Mutations in a minibinder against a DUF1805 domain-containing protein

The binder, a helical minibinder of 80 residues, covered a patch of a DUF1805 domain-containing protein from Lentisphaeria. This surface consisted mainly of a short helix, the end of the strand before it and the loop after it, and it mixed nonpolar side chains with polar and charged ones.

Target sequence: MTSETLEIDGTPFTGVRLRTEHTTLLLIQGKKANLGCAYFSLGPADKLGDRFAIVTGVKSFDEMLEARVVAVSNTAALCGVKPEMTGREALLRMERN

Starting binder sequence: SLRSRMEAAINRVFDRYKKTGDLDELIDGLLAVLKKYRDLSAADFNKAVFAMAARMDEDLSEADFDKVAKALMKWLRENR

The binder's third helix lay across the target from Val72 to Pro83, while its fourth helix met the target's Thr75, Leu78, Cys79 and Gly80. Each round made one mutation in the best design so far, called the parent, and was judged against it. All structures and effects on binding were computed, and none was tested by experiment.

Round 1. For L76V, the predicted change in binding was close to none, and the parent was kept. Leu76, in the binder's fourth helix, only grazed the target's Asn74 and Leu78, and valine brushed these along with Asp46 and Thr75. The binder's Ala53, Met56 and Ala69 lost packing on the target helix at no apparent cost.

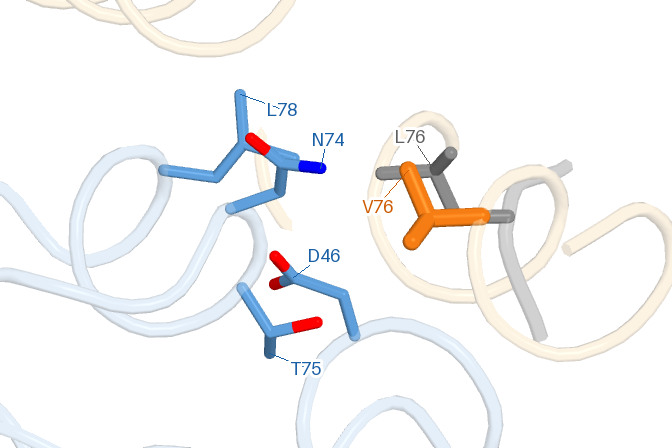
L76V beside target Asp46, Asn74, Thr75 and Leu78, with the old side chain in gray, the new one in orange and target residues in blue. Each close-up shows one of several predicted models, with close polar atoms joined by dashes; a bond that most other predictions lack is treated as absent in the text.

Round 2. With D57N, the binder was predicted to hold the target far more loosely. Asp57, in the third helix, had packed against the target's Lys82 and formed a salt bridge with it. The mutant could not be placed reliably on the target. Asparagine has nearly the shape of aspartate but no charge, so the lost charge pairing was the likely cause.

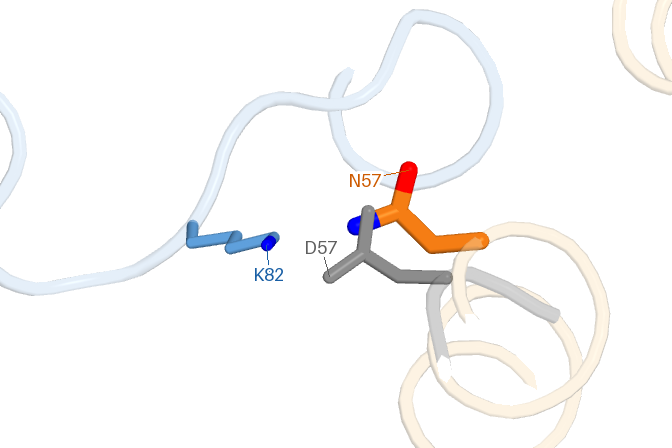
D57N shown with target Lys82.

Round 3. The binder was altered by D66L, and its modeled grip loosened. Asp66, in the fourth helix, had only lightly touched the target's Asn97, and the mutant gave no dependable structure of the complex. So faint a contact explained little, although a greasy side chain may have been a poor match for a polar neighbor.

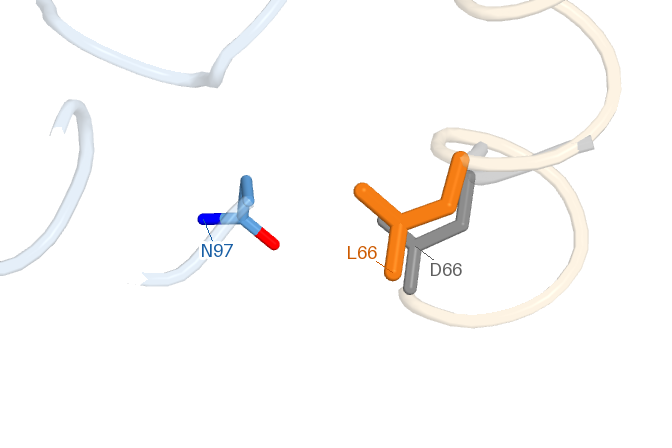
D66L shown with target Asn97.

Round 4. V49T made the binder far less sticky toward the target, according to the prediction. Val49, in the third helix, had rested against the target's Asn74 and Leu78, whereas the mutant's binding arrangement was uncertain. Threonine replaces one methyl group of valine with a hydroxyl, which suggested that polarity was the trouble: burying a hydroxyl without a partner is costly.

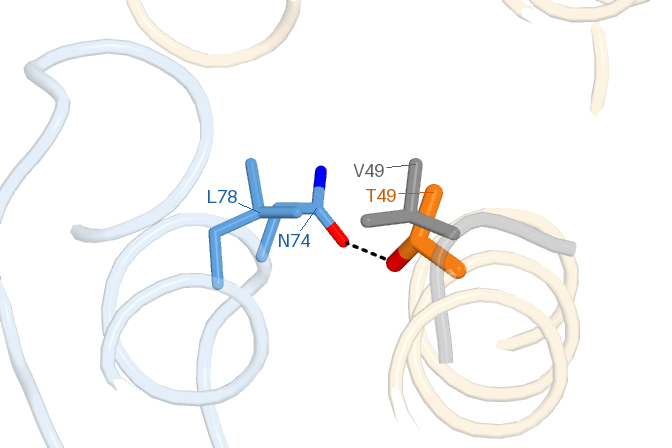
V49T beside target Asn74 and Leu78.

Round 5. The computed outcome of D66N was essentially unchanged engagement, so the parent stayed. Asparagine kept the faint contact with the target's Asn97, though the binder's Phe45 came off the target's Asn74. Read alongside D66L, this suggested that a polar side chain sufficed here in this parent, with or without a charge.

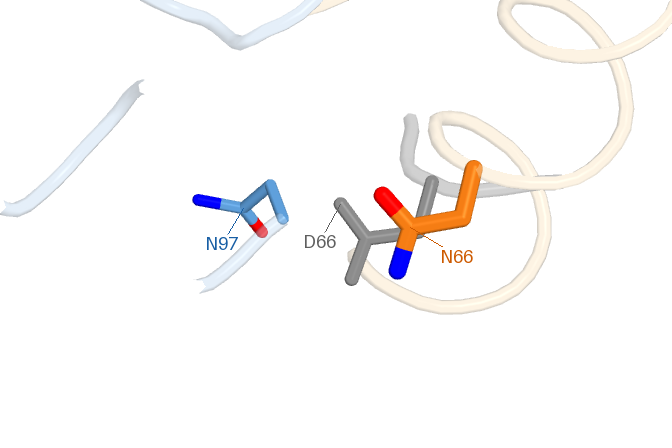
D66N shown with target Asn97.

Round 6. For M73D, the predicted change in binding was a large decrease. Met73, in the fourth helix, had lain against the target's Thr75, Leu78 and Cys79, and no trustworthy placement emerged for the mutant. Methionine is long, flexible and nonpolar, and a short, charged aspartate probably could neither fill its place nor tolerate being shielded from water.

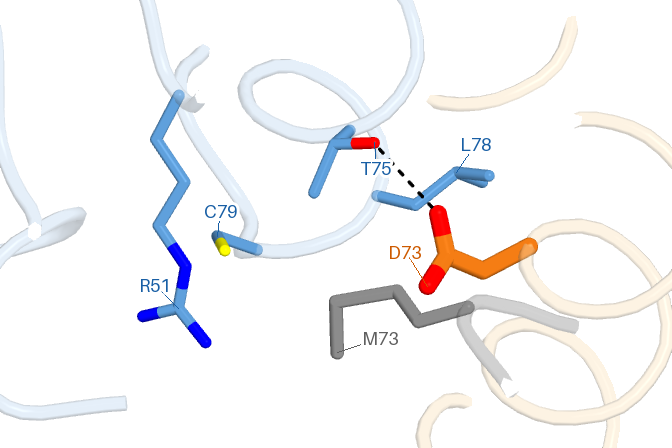
M73D among target Arg51, Thr75, Leu78 and Cys79.

Round 7. With R80P, the binder was predicted to bind far more tightly, and this variant became the parent. The binder's last residue packed on the target's Lys47 both as arginine and as proline. Elsewhere, the binder's Phe50 gained contact with the target's Ala77, while binder residues Ala53, Met56 and Ala69 lost packing. These shifts did not readily explain so large a gain. Removing a positive charge beside a lysine may have helped, as may stiffening the end of the chain.

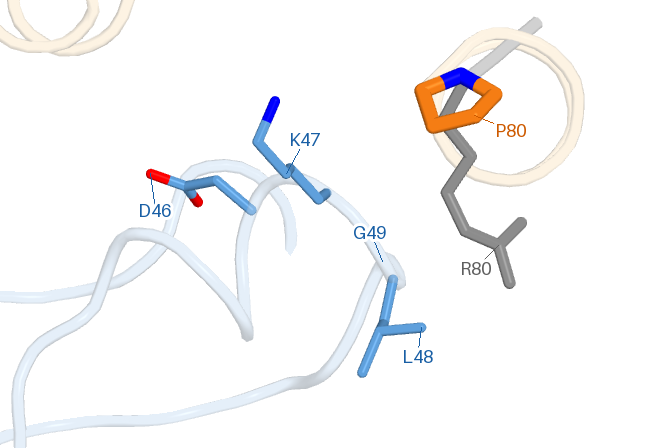
R80P near target Asp46, Lys47, Leu48 and Gly49.

Round 8. N46S was introduced, and the modeled grip slackened greatly. The binder's Asn46, in the third helix, had made hydrogen bonds to the target's Asn74 and to the backbone of its Val72. Serine kept only the bond to Asn74, presumably being too short to bridge both. The binder's neighboring Phe45 and Phe50 also lost packing.

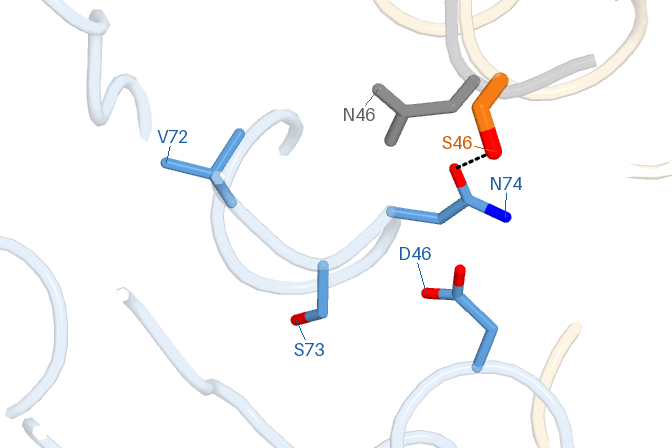
N46S with target Asp46, Val72, Ser73 and Asn74.

Round 9. D57L left the binder with much less predicted stickiness for the target. Leucine packed on the target's Gly80 and Lys82, and the binder's Ala53 and Met56 regained contact with the target helix, but the salt bridge to Lys82 was gone. Added nonpolar contact apparently could not repay the loss of that charge pair.

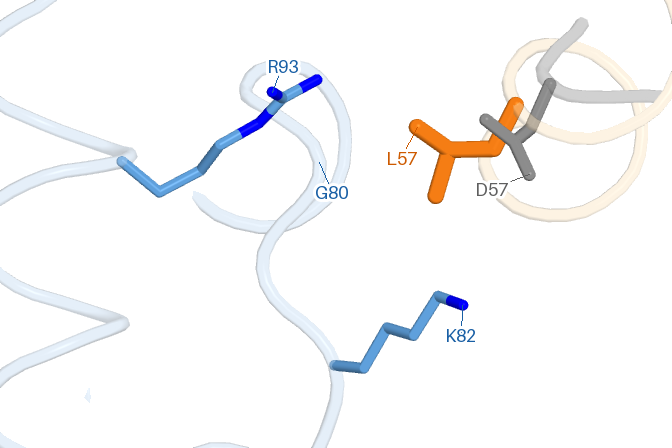
D57L beside target Gly80, Lys82 and Arg93.

Round 10. The outcome of A69G was an improvement in computed engagement, and the mutation was carried forward with R80P. Alanine and glycine alike, in the fourth helix, only skimmed the target's Leu78, but the binder's Phe65 gained packing on the target's Gly80. Glycine usually costs a helix some stability, yet here removing a methyl group may have let the helix settle better against the target.

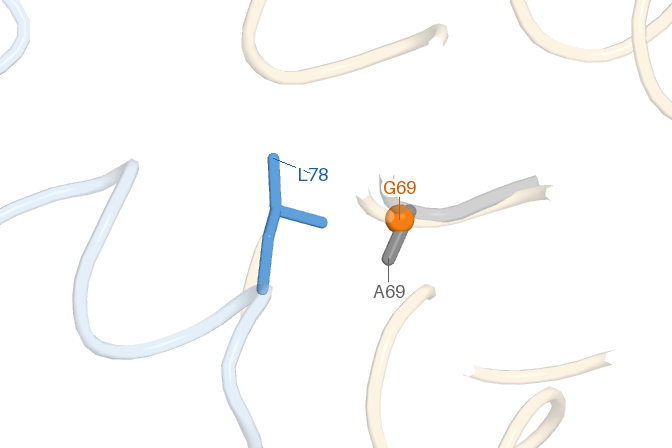
A69G shown with target Leu78.

Round 11. For N46I, predicted binding fell steeply. The mutant had no reliable position on the target, so its contacts could not be read. An isoleucine side chain cannot make the hydrogen bonds that Asn46 offered the target's Val72 and Asn74. Together with N46S, this pointed to a need for both polarity and reach.

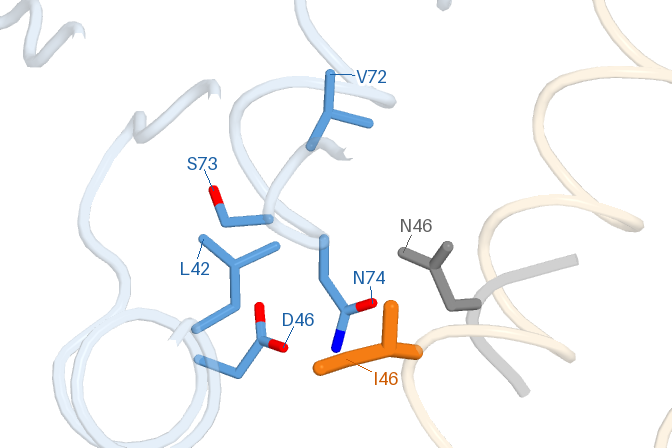
N46I with target Leu42, Asp46, Val72, Ser73 and Asn74.

Round 12. With G69N, the binder was expected to bind far more weakly. Gly69 had sat just within reach of the target's Leu78, and the mutant complex could not be modeled with confidence. Since glycine had outdone alanine and asparagine fared badly, lack of room was a plausible explanation.

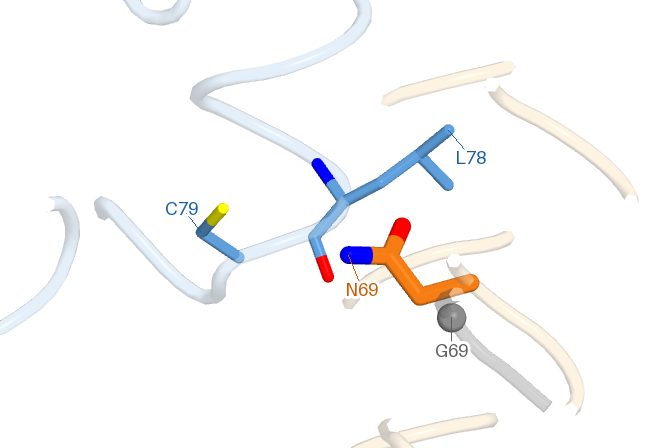
G69N beside target Leu78 and Cys79.

Round 13. The binder received F50V, and its modeled grip tightened, making this variant the parent. Phe50, in the third helix, had spread over the target's Val72, Ala77 and Pro83, whereas valine packed only on Pro83. The binder's Ala53 and Met56 regained the target's Ala77 and Leu78, respectively, although its Phe65 lost the target's Cys79. Removing the bulky ring may have let the rest of the third helix lie closer.

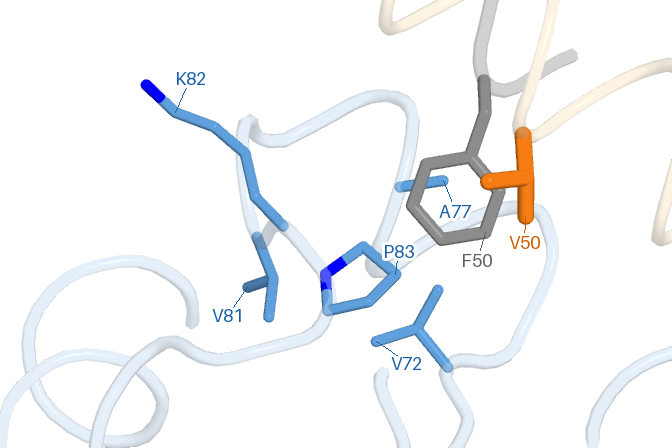
F50V among target Val72, Ala77, Val81, Lys82 and Pro83.

Round 14. V50Q left the binder about as sticky as the parent in the prediction, and valine was retained. Glutamine reached the target's Val72 as well as Pro83. The binder's Phe65 recovered the target's Cys79, while its Met56 lost the target's Leu78. The position thus seemed to accept either a polar or a nonpolar side chain less bulky than phenylalanine.

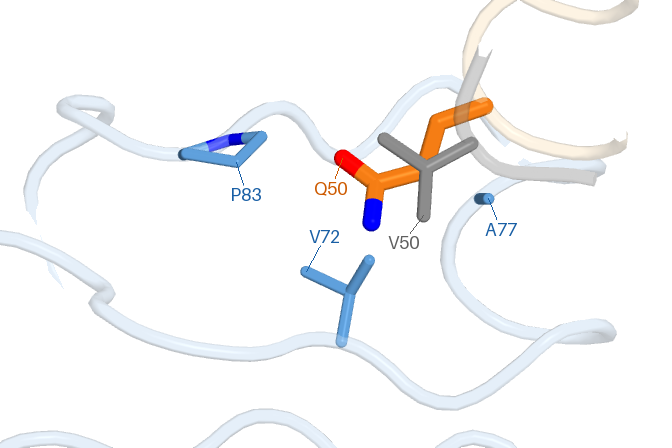
V50Q beside target Val72, Ala77 and Pro83.

Round 15. The outcome of V49S was a large loss of computed engagement. Serine still touched the target's Asn74 but no longer packed on Leu78, and the binder's Phe45 lost its own contact with Asn74. A new hydrogen bond from the binder's Asn46 to the target's Asp46 did not compensate. As with threonine, a hydroxyl seemed a poor substitute for nonpolar cover over Leu78.

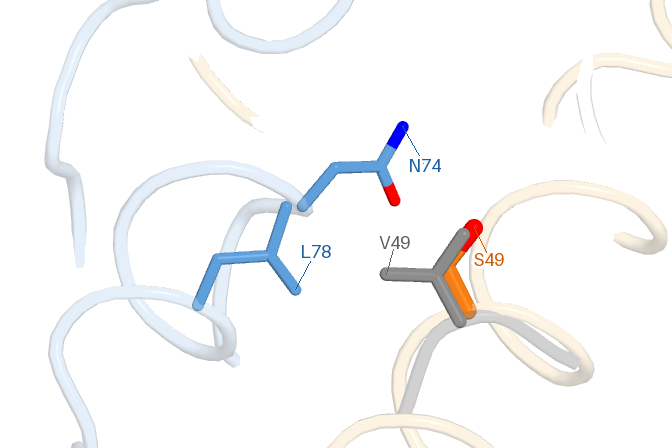
V49S beside target Asn74 and Leu78.

Round 16. For D57V, the predicted change in binding was a decrease. Valine scarcely reached the target's Lys82 and could form no salt bridge. The contacts did not show why it cost less than asparagine or leucine had in earlier parents, but every uncharged replacement fell short of aspartate.

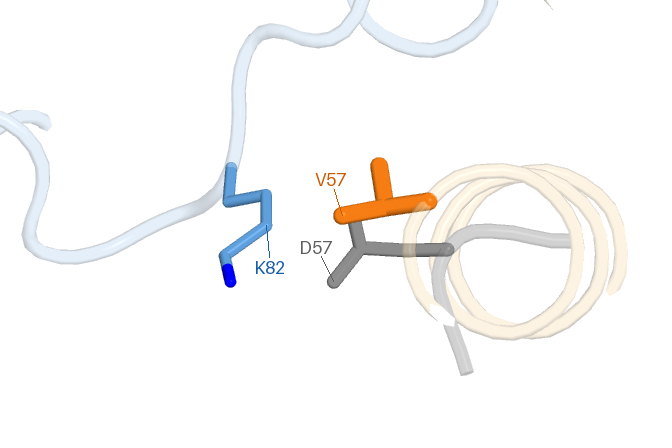
D57V shown with target Lys82.

Round 17. With V49I, the binder was predicted to bind much like the parent, which was kept. Isoleucine packed on the target's Asn74 and Leu78 as valine had, though the binder's Met56 slipped off Leu78. Both side chains are branched and nonpolar, which was probably what this position required.

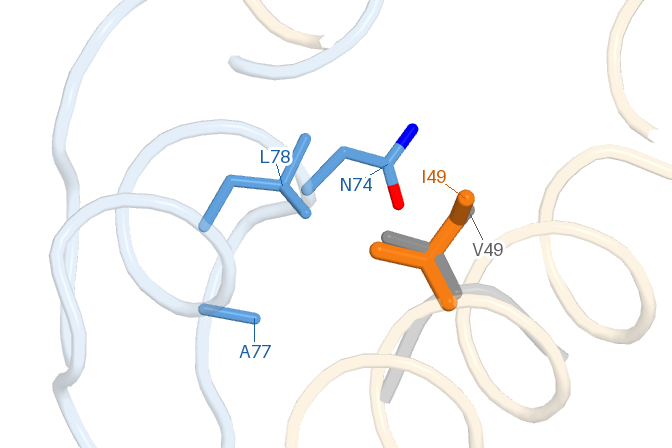
V49I beside target Asn74, Ala77 and Leu78.

The best design overall carried F50V/A69G/R80P and was predicted to bind far better than the starting binder, with a confidently modeled interface.

Final binder sequence: SLRSRMEAAINRVFDRYKKTGDLDELIDGLLAVLKKYRDLSAADFNKAVVAMAARMDEDLSEADFDKVGKALMKWLRENP

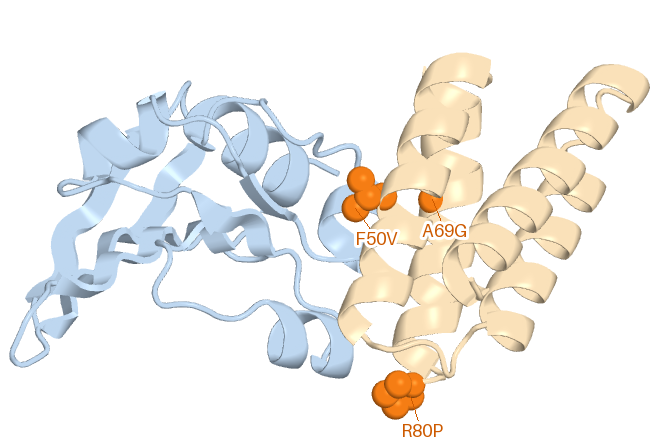
The whole final complex, with the target in pale blue, the binder in pale orange and the side chains changed by F50V/A69G/R80P as orange spheres.

Against this target, the predictions favored nonpolar cover over the short helix, flanked by specific polar contacts. The binder's Val49, Met56, Leu72 and Met73 surrounded the target's Leu78, with valine or isoleucine serving about equally at position 49. On one side, the binder's Asn46 hydrogen-bonded to the target's Asn74 and Val72 backbone, and on the other, its Asp57 paired with the target's Lys82. The binder's Phe45, Ala53 and Phe65 added packing but, like Met56 and Leu72, were never varied. Binder position 66 preferred a polar residue, and in the final model its aspartate formed a salt bridge with the target's Arg93 and a hydrogen bond with Asn97.

Elsewhere on the binder, the predictions favored valine or glutamine over phenylalanine at 50, glycine at 69 and proline over arginine at 80. They argued against a hydroxyl at 49, a short acid at 73, leucine at 66, added bulk at 69, a shorter or nonpolar side chain at 46, and loss of the negative charge at 57.